Designing a minibinder against KorC

The binder covers a largely nonpolar surface of the bacterial transcriptional repressor protein KorC, where leucine, alanine, proline and aromatic side chains come together from helices and loops. All structures and binding effects described here come from computational prediction, not from experiments at the bench.

Target sequence: MTNDANIRLECLKPAERWAQPSGEEVREVLRLAGLTGGKAAKVLGLGPKGDRTIRRWVGEDTPIPYAAWALLCDYAGLGLIWKEV

Starting binder, 92 residues: MKELEREDRRDSSRGFAALLRALLNFQLSFEDEMSRERGKKGSSRKSREELIEEFIRRFEKRFERLAKAFSEEDRALARALFDSVVEDIRRM

The two are predicted to dock like this:
Amino acid sequence: MTNDANIRLECLKPAERWAQPSGEEVREVLRLAGLTGGKAAKVLGLGPKGDRTIRRWVGEDTPIPYAAWALLCDYAGLGLIWKEV
Amino acid sequence: MKELEREDRRDSSRGFAALLRALLNFQLSFEDEMSRERGKKGSSRKSREELIEEFIRRFEKRFERLAKAFSEEDRALARALFDSVVEDIRRM
């Protein structure tokens, strides 16, 4: 496994300038936040099928919405990406 | 001076996070409702444009409440994000 614990800087931008993260980057932000898929679903308020929603973002079946990504970045300690540091 | 600046950032951060959560739930809920409406037939079926306008009206009311205390900068950022989501919904 060659994955480094990194997220591209272009994913950490305000909504007008952000790059869509890959499924690997979604997995990485969850790891940095210390969140399982189930816990992430709870903190995002996704409801009863929320862990499946998380898995679909990781698997790239559905692109992660900016709002979800931004909240996860906050939990992961990566900053408030909507404000660009 | 620094203490005042810190309080501004905390208030703005908490309020914007609440708006982000509301927007996420709005977007996912709209996708569900659109899917259910596609399964309907007959004259009672709402048009796609009617559904979009209804959701825009509902969220605009929430946006105004959630963004009430935002700085002009944060309100502009939140507005741009909301407009982007609406555009995505219109393209579905």

At the outset, the binder's first helix lays Phe16 against target Trp82, Leu20 against target Ala67, Leu71 and Trp82, and Leu24 against target Leu44, Leu46, Pro65 and Ala68. From its third helix, Leu81 meets target Tyr66. Every mutation is in the binder, and each variant is made from and compared with the parent, the best design so far.

1. What happens with p.Ser13Leu in the first helix and p.Ser43Arg in a loop? Result: The pair is predicted to be strongly deleterious. In the parent, Ser13 only grazes target Leu80, and Ser43 has no lasting contact with KorC. Both replacements are bulkier, but the variant cannot be placed reliably on the target, so the cause is unclear.

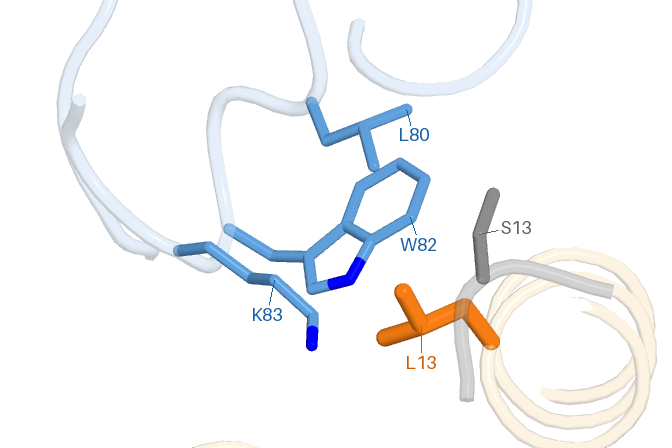
The p.Ser13Leu site, with the variant overlaid on the parent's pose near target Leu80, Trp82 and Lys83; close-ups show the old side chain in gray, the new in orange and target residues in blue. Throughout, dashed lines are the polar contacts of just the one model drawn; only those that persist from model to model count as bonds in the text.

2. How does the first helix take to p.Ala17Lys with p.Ala18Glu? Result: The modelled interaction gets stronger, and this variant becomes the parent. Ala17 hardly reaches target Leu71, whereas Lys17 lies against target Leu71 and Trp82 and forms a salt bridge with target Asp74. Lysine's hydrocarbon stem and positive tip suit a nonpolar patch with an acidic rim. Position 18 makes no steady contact either way, so Lys17 is the likelier contributor, although it is not tested alone.

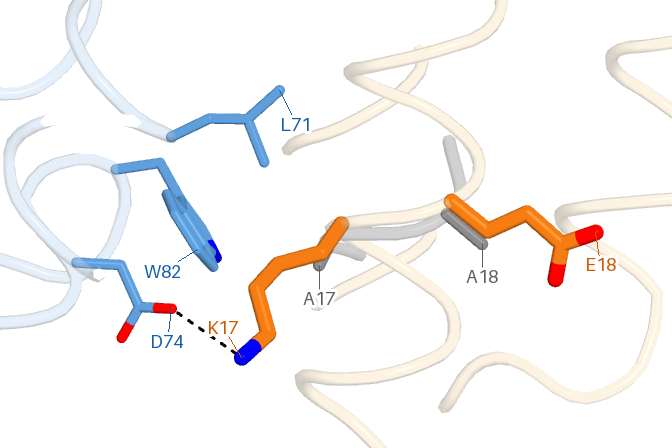
The p.Ala17Lys and p.Ala18Glu sites with target Leu71, Asp74 and Trp82.

3. What follows from p.Phe16Ala together with p.Leu77His, in the third helix? Result: A large predicted loss. Ala16 still touches target Trp82, but offers a methyl group in place of a ring, and binder Lys17 loses its contact with that tryptophan. His77 rests against target Trp82 and Lys83, which Leu77 only skims. Thinner cover of the tryptophan may be responsible, but this variant cannot separate the mutations.

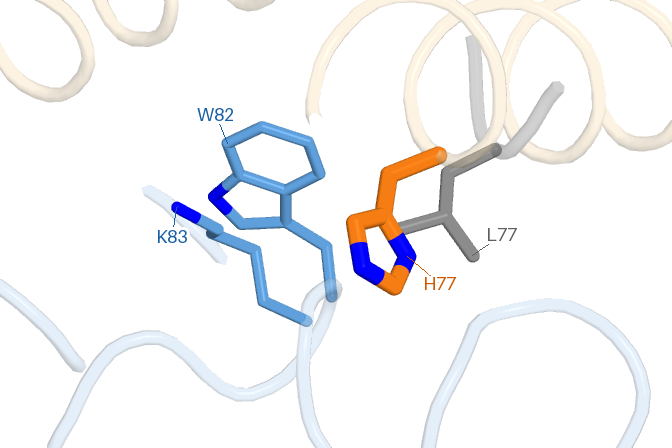
The p.Leu77His site with target Trp82 and Lys83.

4. Can leucine and phenylalanine trade places, as p.Phe16Leu and p.Leu24Phe? Result: The exchange is predicted to weaken binding greatly. In the parent, Phe16 meets target Trp82, while Leu24 nestles among target Leu44, Leu46, Trp57, Pro65 and Ala68. The variant has no trustworthy bound arrangement to inspect. Both positions remain hydrophobic, which suggests that shape matters at one or both.

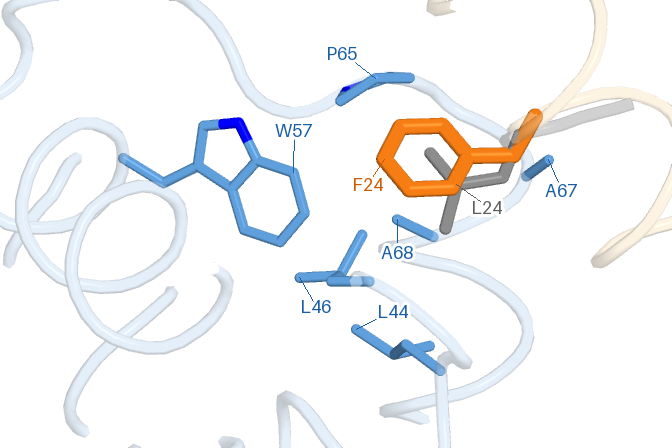
The p.Leu24Phe site with target Leu44, Leu46, Trp57, Pro65, Ala67 and Ala68.

5. What do p.Arg21Lys and p.Leu77Ala do? Result: Together they are predicted to be neutral, and the parent stays. Binder Arg21 hydrogen-bonds to target Tyr75 and the backbone of target Val43, and leans on target Leu71. Lys21 keeps only the Leu71 contact, while Ala77 gives up the faint touch of Leu77 on target Trp82 and Lys83. Unless the mutations offset each other, the lost contacts appear to add little.

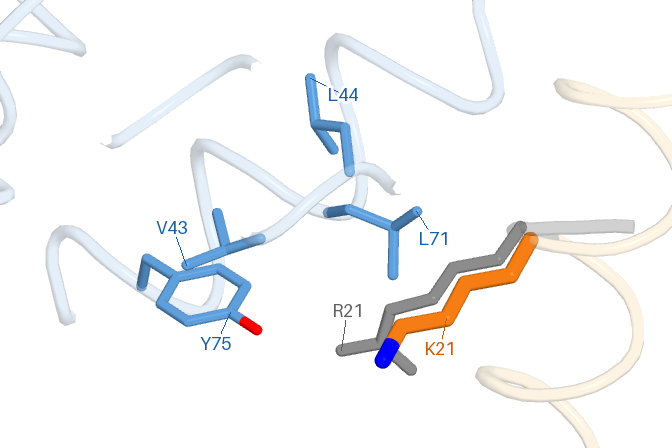
The p.Arg21Lys site with target Val43, Leu44, Leu71 and Tyr75.

6. What about p.Phe16Ser on its own? Result: The modelled interaction gets weaker. Ser16 remains against target Trp82 and even adds a hydrogen bond to it, while binder Leu24 slips away from target Trp57. A small polar side chain apparently cannot make up for the broad face that phenylalanine presents to tryptophan.

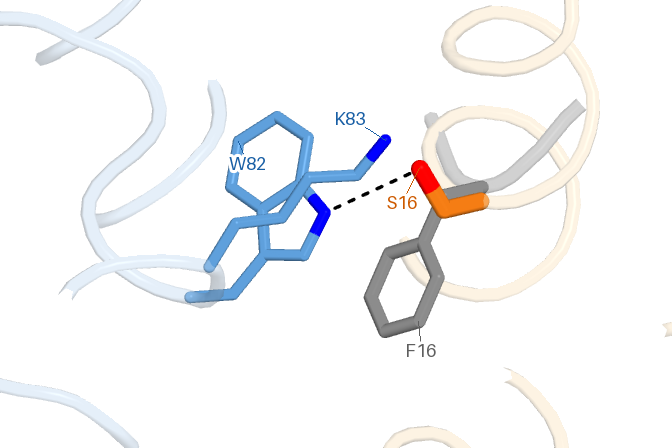
The p.Phe16Ser site with target Trp82 and Lys83.

7. Does reversing a charge in a loop, with p.Arg9Glu, matter? Result: Predicted binding is essentially unchanged, so the parent is kept. Arg9 just brushes target Lys83, and Glu9 has no regular partner on KorC. An acid might be expected to attract that lysine, but no salt bridge appears, perhaps because this position is too peripheral.

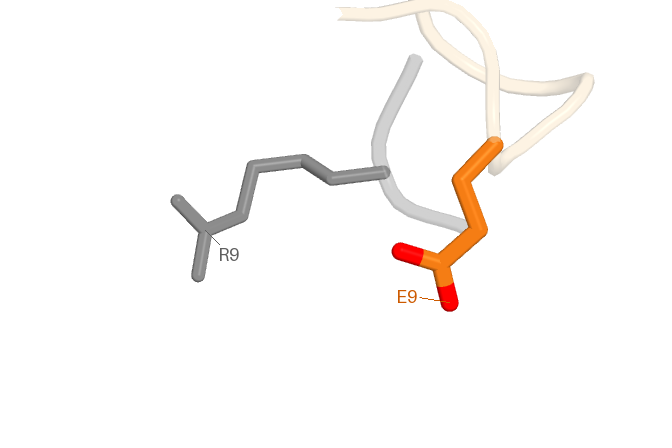
The p.Arg9Glu site, with the parent overlaid on the variant's pose and no target residue near enough to draw.

8. How does p.Leu20Asn, in the first helix, fare? Result: It is predicted to be severely deleterious. Asn20 keeps the leucine's contacts with target Ala67 and Leu71 but loses target Trp82, and binder Leu24 parts from target Trp57. A new hydrogen bond from binder Ser12 to target Lys83 and closer packing of binder Leu77 on target Trp82 do not compensate. An amide is probably a poor match for this greasy patch.

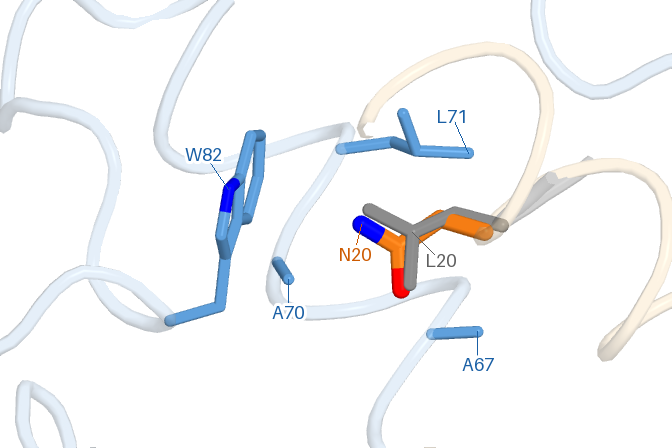
The p.Leu20Asn site with target Ala67, Ala70, Leu71 and Trp82.

9. What comes of p.Asn25His and p.Gln27Met, further along that helix? Result: A predicted loss. Asn25 lies at the fringe of target Leu44, Gly45 and Leu46, whereas His25 presses on Gly45 and hydrogen-bonds to the backbone of Leu44 and Gly45. Met27 settles on target Pro65, which Gln27 scarcely reaches. These added contacts do not explain the outcome, and neither mutation can be singled out.

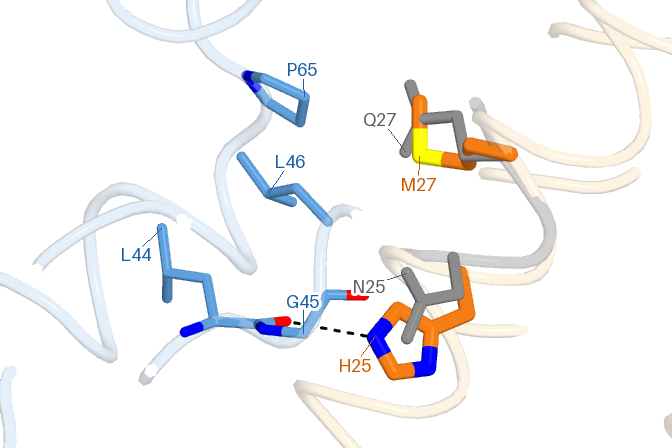
The p.Asn25His and p.Gln27Met sites with target Leu44, Gly45, Leu46 and Pro65.

10. And if position 20 is small and nonpolar, as in p.Leu20Ala? Result: The modelled interaction gets much weaker. Ala20 touches only target Leu71, giving up target Ala67 and Trp82. Taken with the asparagine variant, this suggests that the position needs both nonpolar character and enough reach to span the patch.

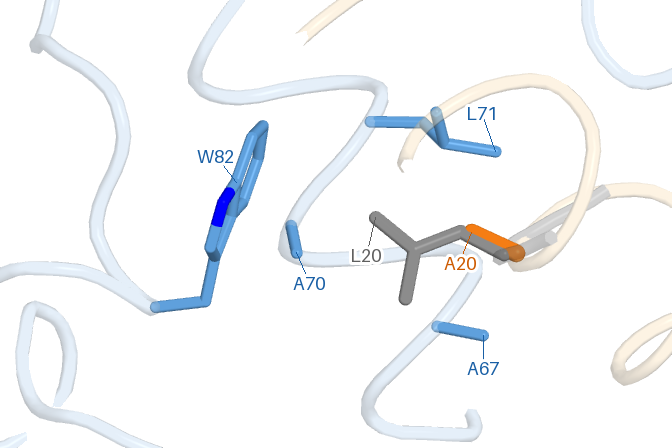
The p.Leu20Ala site with target Ala67, Ala70, Leu71 and Trp82.

11. What is the effect of p.Leu77Phe? Result: This mutation is predicted to weaken binding. Phe77 lies against target Trp82 and Lys83, where leucine makes only glancing contact. The contacts alone do not account for the loss. Since alanine is tolerated here in variant 5, added hydrophobic bulk does not seem to be what this spot needs.

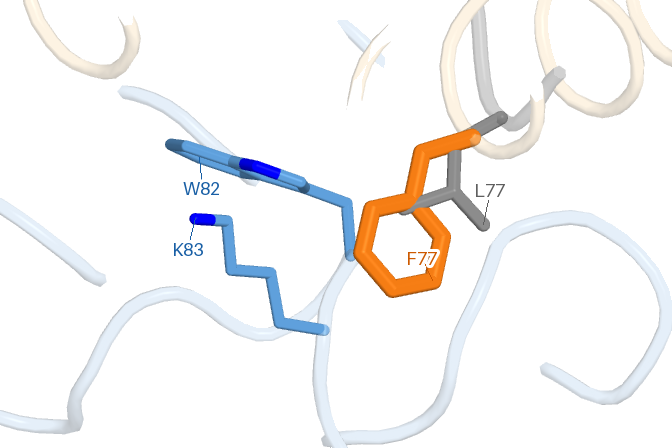
The p.Leu77Phe site with target Trp82 and Lys83.

12. Does an isomer make a difference, with p.Leu81Ile in the third helix? Result: A predicted gain, and Ile81 is carried into the new parent. Leucine and isoleucine both sit against target Ala15 and Tyr66, so no new partner explains it. Isoleucine branches closer to the backbone, which may give a snugger fit against the same surface.

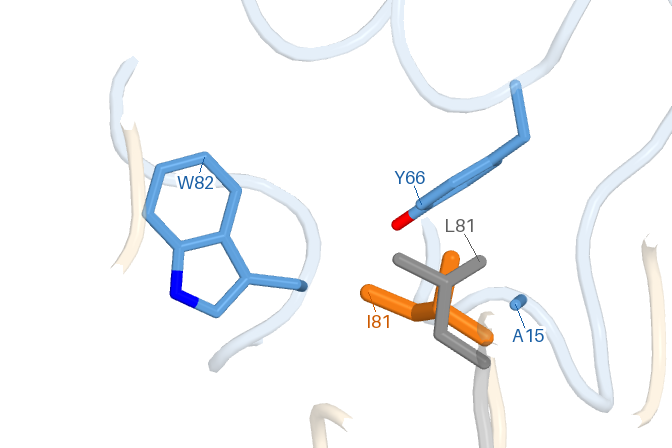
The p.Leu81Ile site with target Ala15, Tyr66 and Trp82.

13. What do two valines bring, p.Phe16Val and p.Ala80Val? Result: Binding is predicted to weaken sharply. Val16 still meets target Trp82, and Val80, in the third helix, meets target Glu16 as Ala80 does. The partners are unchanged, but the ring at binder position 16 is gone again, and valine is generally less comfortable in a helix than alanine. Either mutation could contribute.

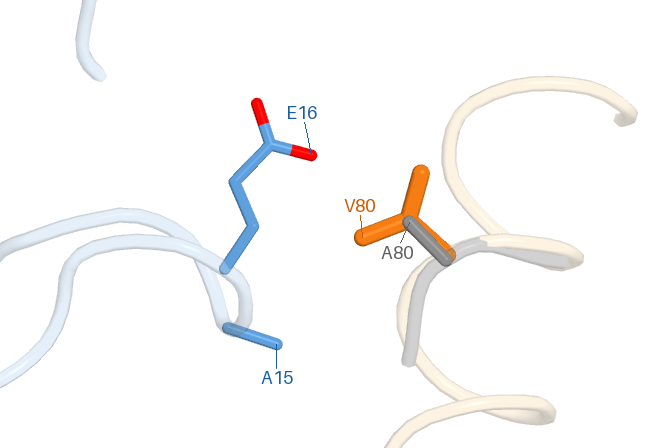
The p.Ala80Val site with target Ala15 and Glu16.

14. What if p.Ala80Val is paired with p.Ser35Ala, in the first helix? Result: The combination is predicted to be deleterious. Position 35 has no persistent target contact before or after. Val80 stays on target Glu16, but its binder neighbour Ile81 loses target Ala15. The extra bulk may nudge the third helix away from this target loop.

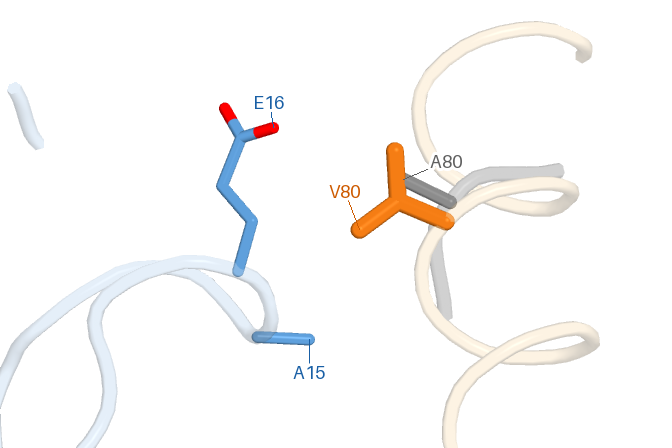
The p.Ala80Val site in this variant, with target Ala15 and Glu16.

15. How does p.Leu77His behave alongside p.Phe26Met, in the first helix? Result: The pair is predicted to strengthen binding, and both mutations join the parent. Where Leu77 only skims, His77 packs against target Trp82 and Lys83 and hydrogen-bonds to the Trp82 backbone, a bond that phenylalanine's ring cannot make and that is absent in variant 3. Binder Leu24 loses target Trp57. Position 26 has no steady contact either way, so histidine is the plausible source of the gain, though an indirect effect of Met26 remains possible.

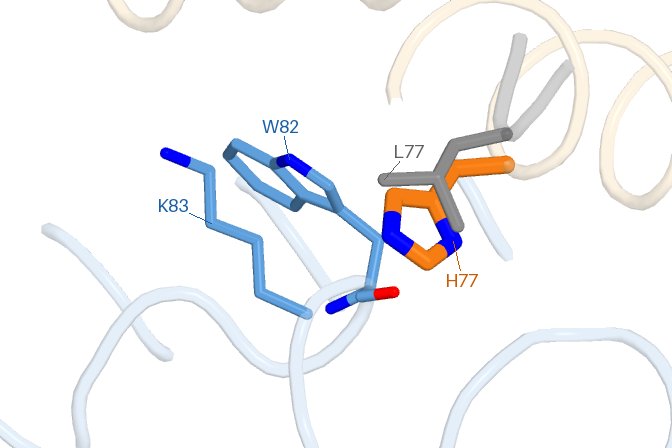
The p.Leu77His site in this variant, with target Trp82 and Lys83.

16. What does p.Ala80Val do with p.Met92Ala, at the binder's C terminus? Result: The modelled interaction gets weaker, and the parent stands. Position 92 makes no stable contact in either form. Val80 presses on target Ala15 and Glu16, which Ala80 only brushes in this parent, and binder Ile81 again loses target Ala15. Valine at 80 is never tested alone, but it accompanies a predicted loss each time, which hints at crowding.

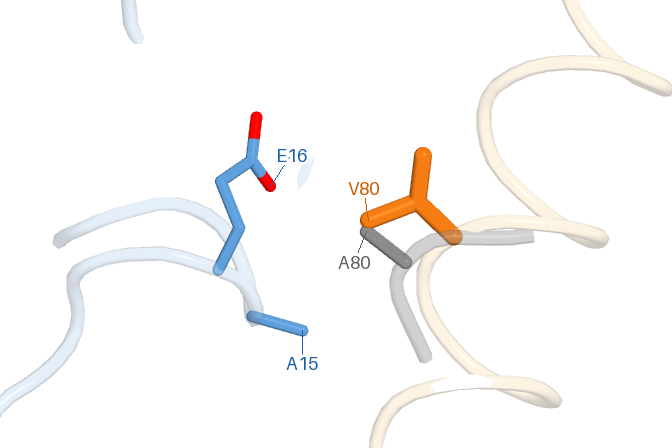
The p.Ala80Val site on the His77 parent, with target Ala15 and Glu16.

The best design overall is variant 15, carrying p.Ala17Lys, p.Ala18Glu, p.Phe26Met, p.Leu77His and p.Leu81Ile. Its interface is modelled with confidence, and it is predicted to bind far better than the starting design.

Final binder: MKELEREDRRDSSRGFKELLRALLNMQLSFEDEMSRERGKKGSSRKSREELIEEFIRRFEKRFERLAKAFSEEDRAHARAIFDSVVEDIRRM

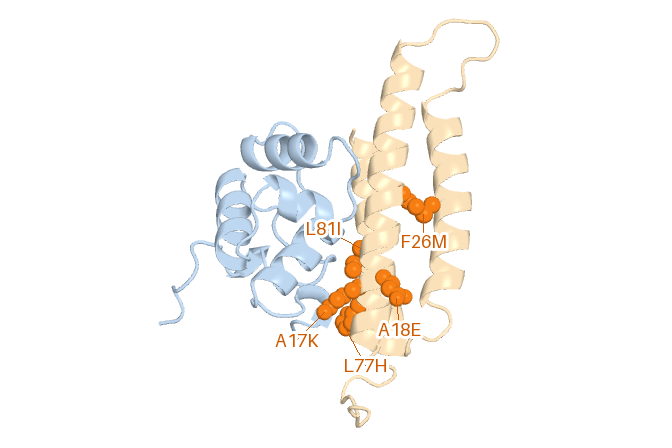
The whole final complex, with the target in pale blue, the binder in pale orange and side chains that differ from the start as orange spheres.

What, then, does KorC want from a binder? The predictions favor a hydrophobic stripe along the first helix: aromatic Phe16 on target Trp82, and a full-sized nonpolar Leu20 spanning target Ala67, Leu71 and Trp82. Leu24 continues the stripe over target Leu44, Leu46, Pro65 and Ala68, with binder Gln27 on target Pro65 and Leu28 on target Trp57, though these positions are not probed singly. Beside the stripe, the predictions favor a long, positive side chain at binder position 17 that reaches target Asp74. Binder Arg21 hydrogen-bonds to target Val43 and Tyr75, but lysine appears acceptable there. On the third helix, they favor Ile81 against target Ala15 and Tyr66 and, more tentatively, His77 bonding to the target Trp82 backbone and a small Ala80.

The predictions argue against giving up the ring at binder position 16, shrinking position 20 or making it polar, and placing phenylalanine at 77 or, probably, valine at 80. They also caution against adding contacts for their own sake, since some variants touch KorC more extensively and are still predicted to bind less well.